Client: The target is a jacalin-type lectin domain-containing protein from Alphaproteobacteria.

Target sequence: MKTFIYTFSILLYLILSTNKTFGAEFTIEGWGTEKQPTLFSYDSEKLFIVWTSKVQNVSSLGIRSVGECGGTIEIIDGQQIQNIMCESRNKYGKFNFKTNKAKGDAGEGAGNANTQSFIFVGGDGVWGDFVGVKCIGAYFGMPESHFMWKGKCNVPDSLIKNTKEKIANFKEDN

Starting minibinder: MDESEELMEKFDELFDELFELLFEEAESDDDDDDDEEIDAKLDELMEKLEDVSYEMYGFGEMEEYFESGFE

Predicted starting complex, target first:
Amino acid sequence: MKTFIYTFSILLYLILSTNKTFGAEFTIEGWGTEKQPTLFSYDSEKLFIVWTSKVQNVSSLGIRSVGECGGTIEIIDGQQIQNIMCESRNKYGKFNFKTNKAKGDAGEGAGNANTQSFIFVGGDGVWGDFVGVKCIGAYFGMPESHFMWKGKCNVPDSLIKNTKEKIANFKEDN
Amino acid sequence: MDESEELMEKFDELFDELFELLFEEAESDDDDDDDEEIDAKLDELMEKLEDVSYEMYGFGEMEEYFESGFE
């Protein structure tokens, strides 16, 4: 009886003690221009914003991309929800990410700053393995409809290593 | 270094500092002691950065700064 209990406890302890998590940081720096947003102030505590932009970005892998973003920003009872899809394209393929929960200034535009969560939801070429990566982004509005944006993602070391190998071995079709 | 290069370097420094603070605030779970100091620092950086960006627009530097990212 007692020997069985000790054996089970030792097995459980060994299982719990072997986990080490390795991770790397993947970043994106973006800047671009936004179109004048359409704003619907349909209640005293509710705002609905349609937002679109053209962006350029560079990743921590040194890859430059161009793309577009579009979607919505809602504020309901002091809580901001973003639902903005972005697509970035470079010679190694494309990737898509979508924003979600946000905090900070409600609107976009000069002098406004906010943060949001985002997730990679699509991609091809060397970027397909990024689908499911969760990140945090930060926005800062600039004069003349410009903005700056950064994203930070914690990813497995293997994702970065494999992506670098795909880039180094990349062959243009035809 | 001329005035336009000094402005762009100042912008880069302020921009990096602002975003590091924004990410620290976004990643913070339960650090209430620093929120007021962080918010005050964010407001200070946002004001300085806005001022520098208007000055850069007066010299026509913002378009050049953004276009360098397409190369």

Consultant: Every structure and binding outcome discussed here is a computed prediction, not a measurement.

Client: Round one is L49W/Y65L. The binder's Leu49 rests on the target's Phe140, and its Tyr65 grazes target Met148. Would you keep this variant or drop it?

Consultant: Drop it; predicted binding suffers. No reliable bound arrangement emerges. Tryptophan may be too bulky beside Phe140, though either mutation could be responsible.

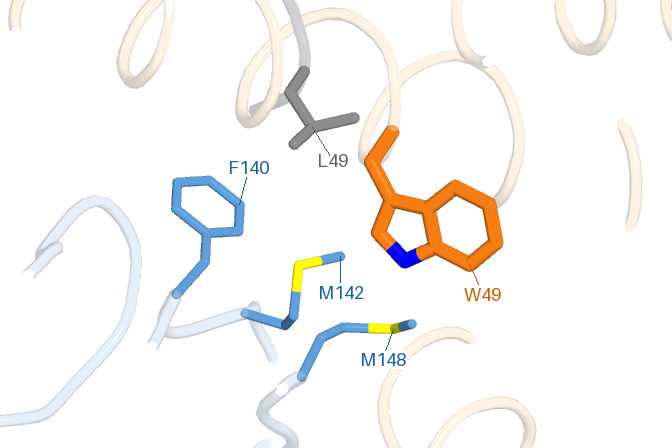
L49W overlaid on the earlier pose, with the old side chain gray, the new one orange, and target Phe140, Met142 and Met148 blue. Dashes in these pictures mark polar contacts in a single prediction; the text counts only contacts that most of the models share.

Client: Binder Leu22, in helix 1, meets target Ala113, Thr115 and Ala138, while binder Asp39 has no lasting contact. Does binding get worse or better with L22M/D39S?

Consultant: Better, by prediction, so this becomes the current lead. Met22 lies against target Asn114, Thr115 and Ala138, and Ser39 stays clear. Flexible methionine may fit these small strand residues better, but its effect isn't isolated.

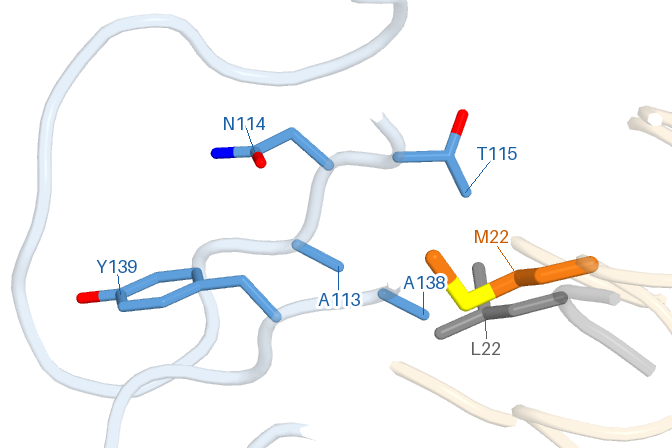
L22M beside target Ala113, Asn114, Thr115 and Ala138.

Client: Next is F23I/E27K/Y57P/E63W. Binder Phe23 covers target Ile136 through Ala138, Lys150 and Lys152, and Glu27 brushes Ile136. Binder Tyr57 hydrogen-bonds to target His146 and the Pro143 backbone, and Glu63 leans on His146. Should I expect binding to stay intact or change?

Consultant: Expect a large change for the worse, with no dependable pose. Proline cannot make those hydrogen bonds and may distort helix 2, while isoleucine offers less surface than phenylalanine. The four effects can't be separated.

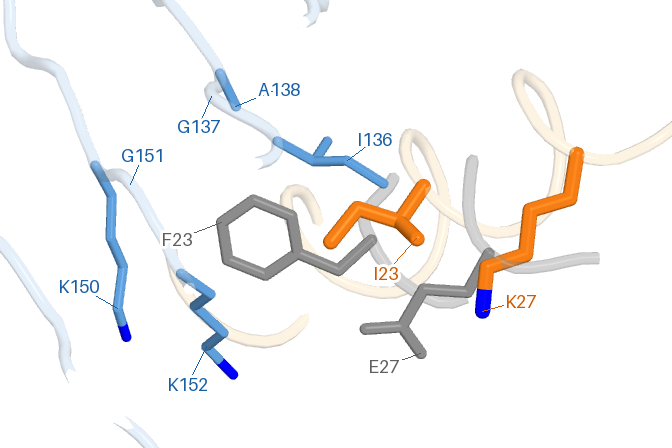
F23I/E27K near target Ile136, Ala138, Lys150 and Lys152.

Client: Binder Ser53 touches target Met142 and Pro143, and binder Met62 skims target His146. Would S53A/M62I compromise the hold?

Consultant: Unlikely; the modelled hold stays about the same, and neither mutation is kept. Ala53 retains both neighbours, suggesting the hydroxyl is dispensable, while Ile62 has no persistent contact.

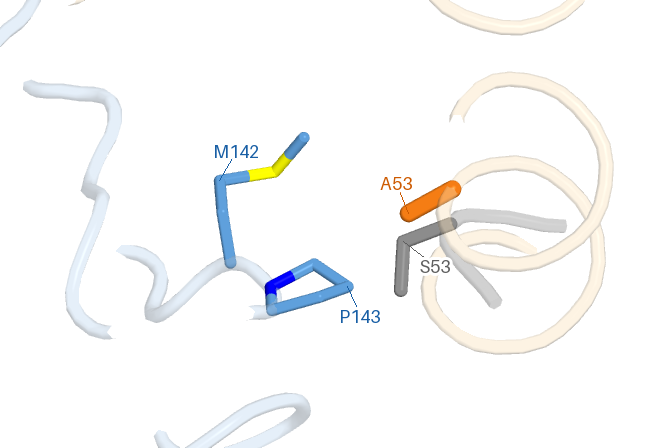
S53A against target Met142 and Pro143.

Client: In helix 3, binder Glu63 sits on target His146 near the like-charged Glu144, while binder Glu67 has no stable partner. What's E63D/E67L likely to do to binding?

Consultant: Diminish it, the predictions say, and the binder's placement becomes uncertain. Aspartate keeps the negative charge with less reach, so it may pack poorly on His146.

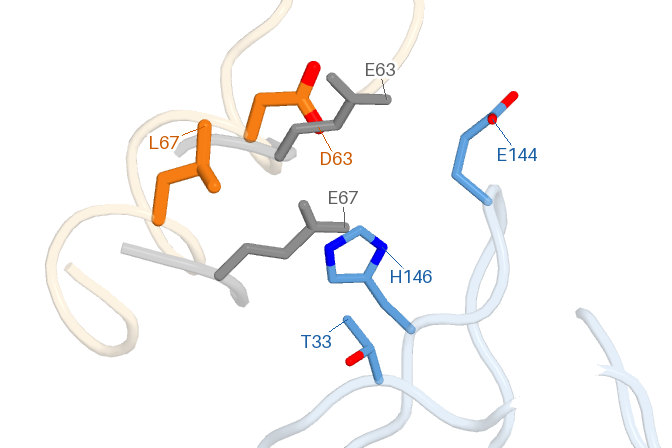
E63D/E67L with target Thr33, Glu144 and His146.

Client: Binder Leu18 just reaches target Phe140, and binder Phe70 rests on target Gln56. Would you keep L18A/F70L or drop it?

Consultant: Drop it; computed binding weakens. Ala18 loses that light touch, while Leu70 still meets Gln56. These small contact changes don't clearly explain the result.

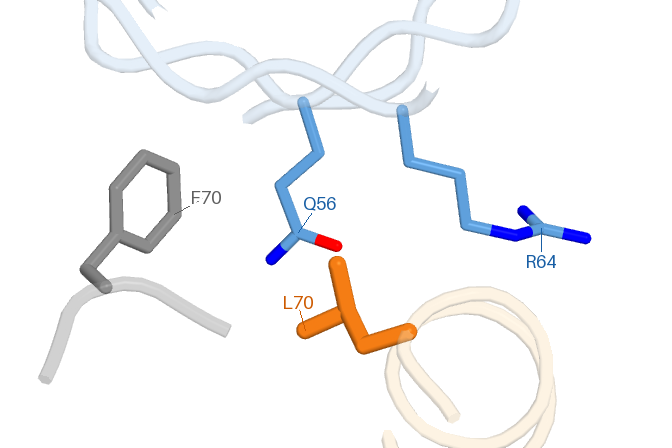
F70L near target Gln56 and Arg64, with the old binder overlaid on the new pose.

Client: Binder Phe19 spans target Ala138, Tyr139, Trp149 and Lys150, and binder Glu27 grazes target Ile136. Is binding worse or better with F19L/E27W?

Consultant: Far worse in the prediction, which finds no convincing complex. Leucine probably can't bridge the strands as a flat ring does, although the bulky tryptophan could also interfere.

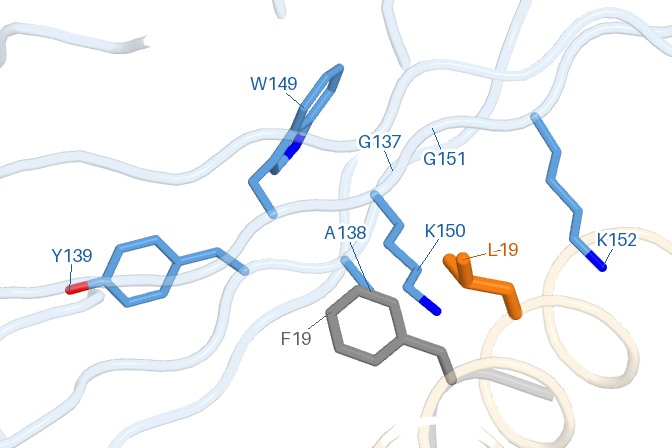
F19L facing target Ala138, Tyr139, Trp149 and Lys150.

Client: Binder Ala26 nestles against target Ile136, and binder Tyr54 against target Pro143. Should A26K/Y54T leave binding intact or change it?

Consultant: It is predicted to change greatly for the worse, leaving no trustworthy pose. Lysine may crowd a spot suited to alanine, and threonine gives up the aromatic face that packs well on proline.

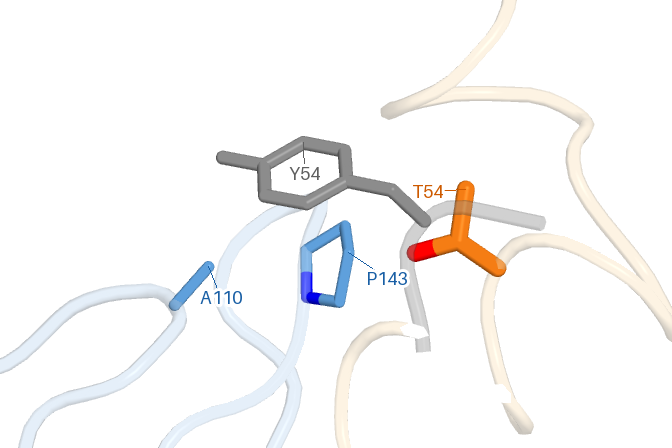
Y54T placed on the earlier pose, near target Ala110 and Pro143.

Client: Y54F/E63D alters that same binder tyrosine on Pro143 and the glutamate on target His146. Would it compromise the hold?

Consultant: Yes, the computed hold weakens, and the docking is unresolved. The tyrosine hydroxyl might matter, but E63D also appears in an earlier setback and could account for this one.

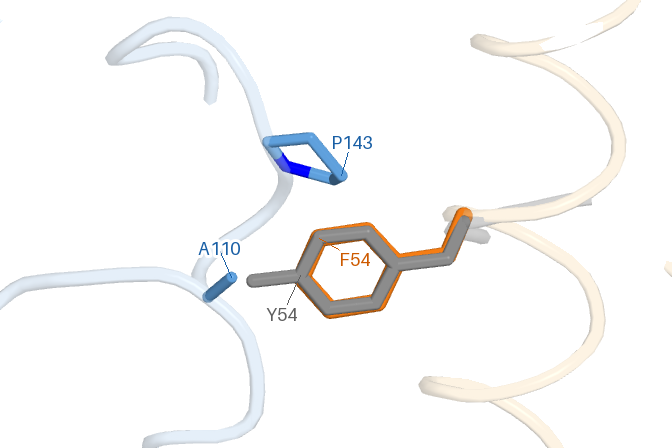
Y54F alongside target Ala110 and Pro143.

Client: E63L/E67R removes the binder's negative charge beside target Glu144 and His146, and replaces its unengaged Glu67. What's that likely to do?

Consultant: Likely diminish binding, as modelled. Neither new residue holds a target contact. I infer that relieving the repulsion doesn't make up for losing the packing on His146.

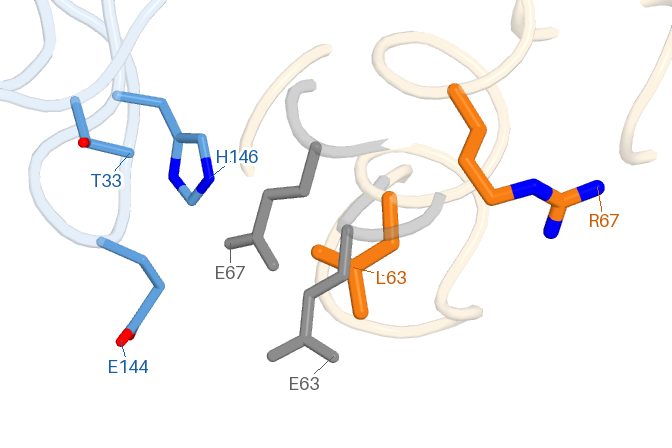
E63L/E67R near target Thr33, Glu144 and His146.

Client: Binder Glu50 lies on target Gly111, and binder Glu67 remains free. Keep E50D/E67Y or drop it?

Consultant: Drop it; binding is expected to suffer. Asp50 only brushes target Ala110, Gly111 and Phe140, and Tyr67 finds no partner. The shorter acid may pack less well, and a new hydrogen bond from the binder's Gly69 backbone to target Gln56 apparently doesn't compensate.

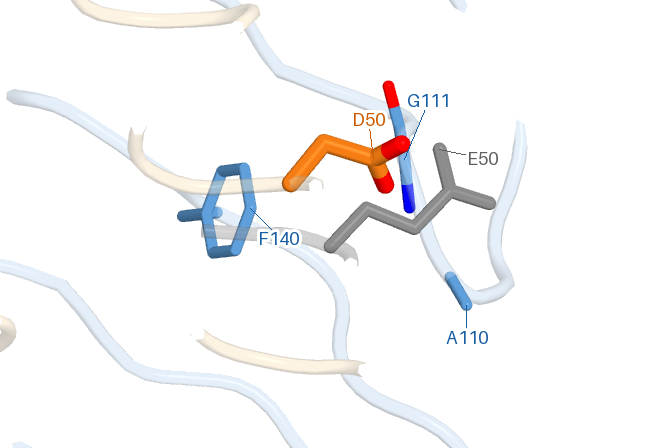
E50D beside target Ala110, Gly111 and Phe140.

Client: Binder Leu18 lightly touches target Phe140, as binder Tyr65 does target Trp31 and Met148. Does L18M/Y65R make binding worse or better?

Consultant: Most likely neither, by prediction, so the current lead stands. Arg65 hydrogen-bonds to Trp31 through its backbone, and Met18 has no steady contact. Both side chains seem peripheral.

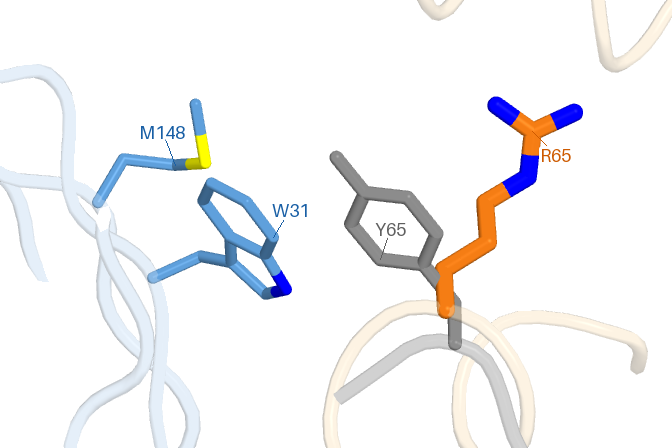
Y65R with target Trp31 and Met148.

Client: With binder Glu63 on target His146 and binder Phe70 on target Gln56, should I expect E63D/F70W to leave binding intact?

Consultant: Expect a change for the worse, without a well-defined pose. Tryptophan may be too large here, but every variant carrying E63D fares worse, so the cause is ambiguous.

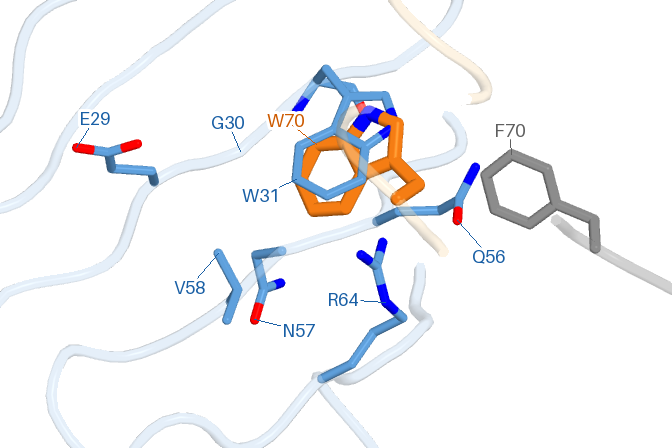
F70W superimposed on the earlier pose, near target Trp31, Gln56 and Arg64.

Client: Binder Leu49 contacts target Phe140, and binder Phe66 sits among target Trp31, Met142, His146 and Met148. Would L49K/F66M compromise the hold?

Consultant: Yes, severely, according to the prediction, and no credible placement remains. Lysine brings charge to a greasy patch, while methionine removes a ring from an aromatic cluster. Either could be costly.

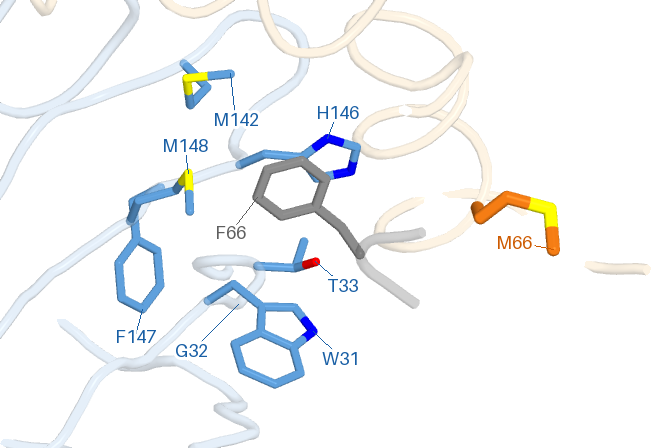
F66M set onto the earlier pose, among target Trp31, Met142, His146 and Met148.

Client: Binder Glu20 and Glu47 have no stable contacts in the current lead. Its Gly69 grazes target Gln56, where its Phe70 also rests. What's E20D/E47D/G69L/F70S likely to do?

Consultant: Enhance predicted binding, making this the current lead. Leu69 packs against target Trp31 and Met148, and its backbone hydrogen-bonds to target Arg64. Ser70 hydrogen-bonds to Trp31 and Gln56, while both aspartates stay unengaged. Helix 3 plausibly gains from matching nonpolar surface with leucine and polar groups with serine, though no mutation is tested alone.

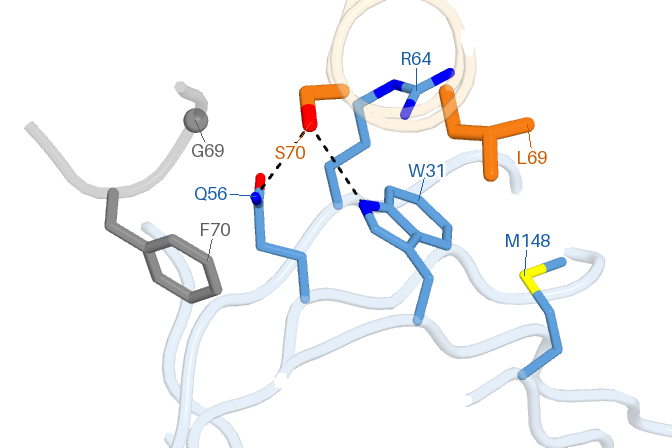
G69L/F70S near target Trp31, Gln56, Arg64 and Met148, with the old binder overlaid on the new pose.

Client: Binder Tyr57 now lies on target Pro143 and Glu144, and binder Met62 on target Met142, Pro143 and His146. Would you keep Y57K/M62I?

Consultant: Keep it as the current lead; modelled binding improves. Lys57 retains both neighbours, Ile62 rests on His146, and binder Phe66 also reaches target Phe147. A positive charge near Glu144 may help. M62I appears in an earlier neutral pair, but on a different background, so credit remains uncertain.

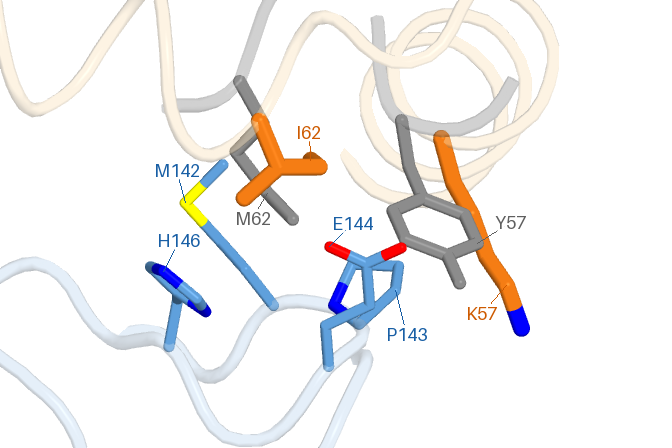
Y57K/M62I beside target Met142, Pro143, Glu144 and His146.

Client: K57R/F66Q replaces that lysine and binder Phe66, which touches target Trp31, Gly32, Met142 and His146 through Met148. Does binding get worse or better?

Consultant: Much worse, as computed. Arg57 keeps the lysine's contacts. Gln66 hydrogen-bonds to the target's Phe147 backbone but packs less widely, and binder Leu69 and Ser70 lose their hydrogen bonds. This suggests the ring anchors helix 3, consistent with the F66M round.

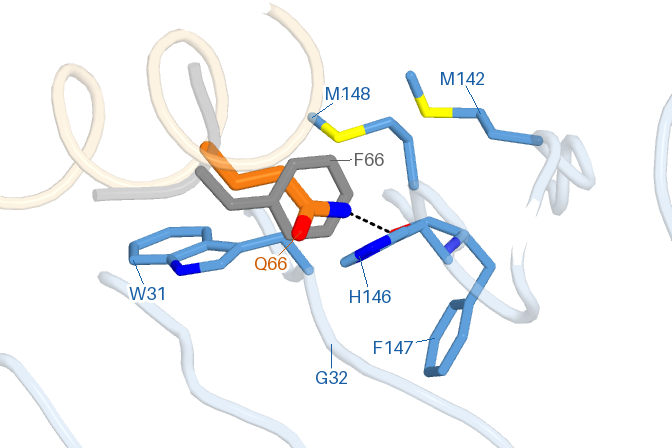
F66Q among target Trp31, His146, Phe147 and Met148.

Client: Binder Phe15 meets target Met148 and Lys150, and binder Met46 meets target Ala113. Should I expect F15L/M46H to leave binding intact or change it?

Consultant: Expect a change for the better, and both mutations join the current lead. Leu15 settles on target Phe140 and Met148, and His46 hydrogen-bonds to the target's Gly111 backbone. Binder Phe11 gains contact with Phe140, and binder Phe19 with Met148. The smaller leucine may let helix 1 seat more closely, though the hydrogen bond could matter as much.

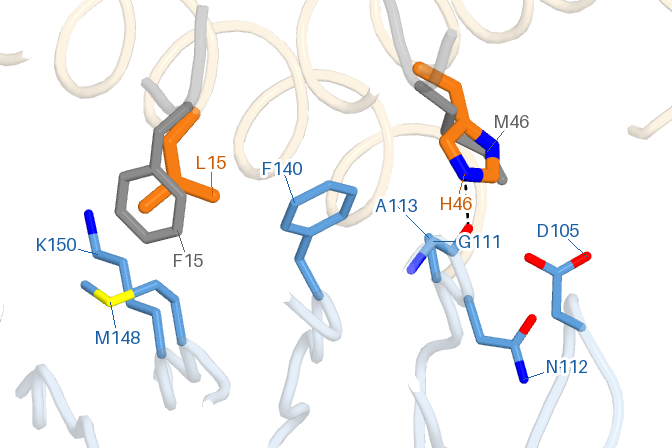
F15L/M46H with target Gly111, Ala113, Phe140, Met148 and Lys150.

Client: Which design comes out best overall?

Consultant: That one, combining L22M/D39S, E20D/E47D/G69L/F70S, Y57K/M62I and F15L/M46H. It is predicted to bind far better than the start, with a confidently modelled interface.

Final sequence: MDESEELMEKFDELLDELFDLMFEEAESDDDDDDDEEISAKLDELHDKLEDVSYEMKGFGEIEEYFESLSE

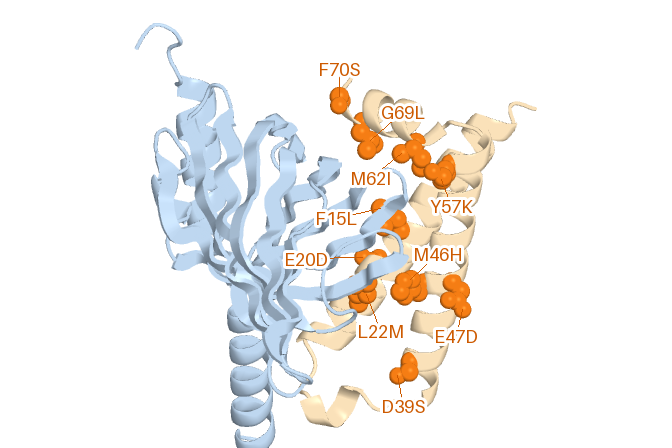
The whole final complex, with the target pale blue, the binder pale orange and side chains that differ from the start as orange spheres.

Client: So what does this target want from a binder?

Consultant: The predictions favor broad nonpolar coverage of its strands. On helix 1, that means aromatic Phe19 and Phe23 around target Ala138 and Lys150, Phe11 and Leu15 over target Phe140 and Met148, and flexible Met22 and small Ala26 by target Thr115. Helix 2 places Leu49 on Phe140 and Tyr54 on target Pro143. Helix 3 sets Phe66 and Leu69 against target Trp31 and Met148.

Around the edges, they favor polar partners: binder His46 for the target's Gly111 backbone, binder Ser70 for target Gln56, and salt bridges from binder Lys57 and Asp30 to target Glu144 and Lys103, respectively.

They disfavor losing the rings at binder positions 19, 23 and especially 66, as well as lysine at 26, bulk or charge at 49, proline at 57, and replacing Tyr54 or Glu63. Because the mutations come in groups, each of these preferences remains an inference.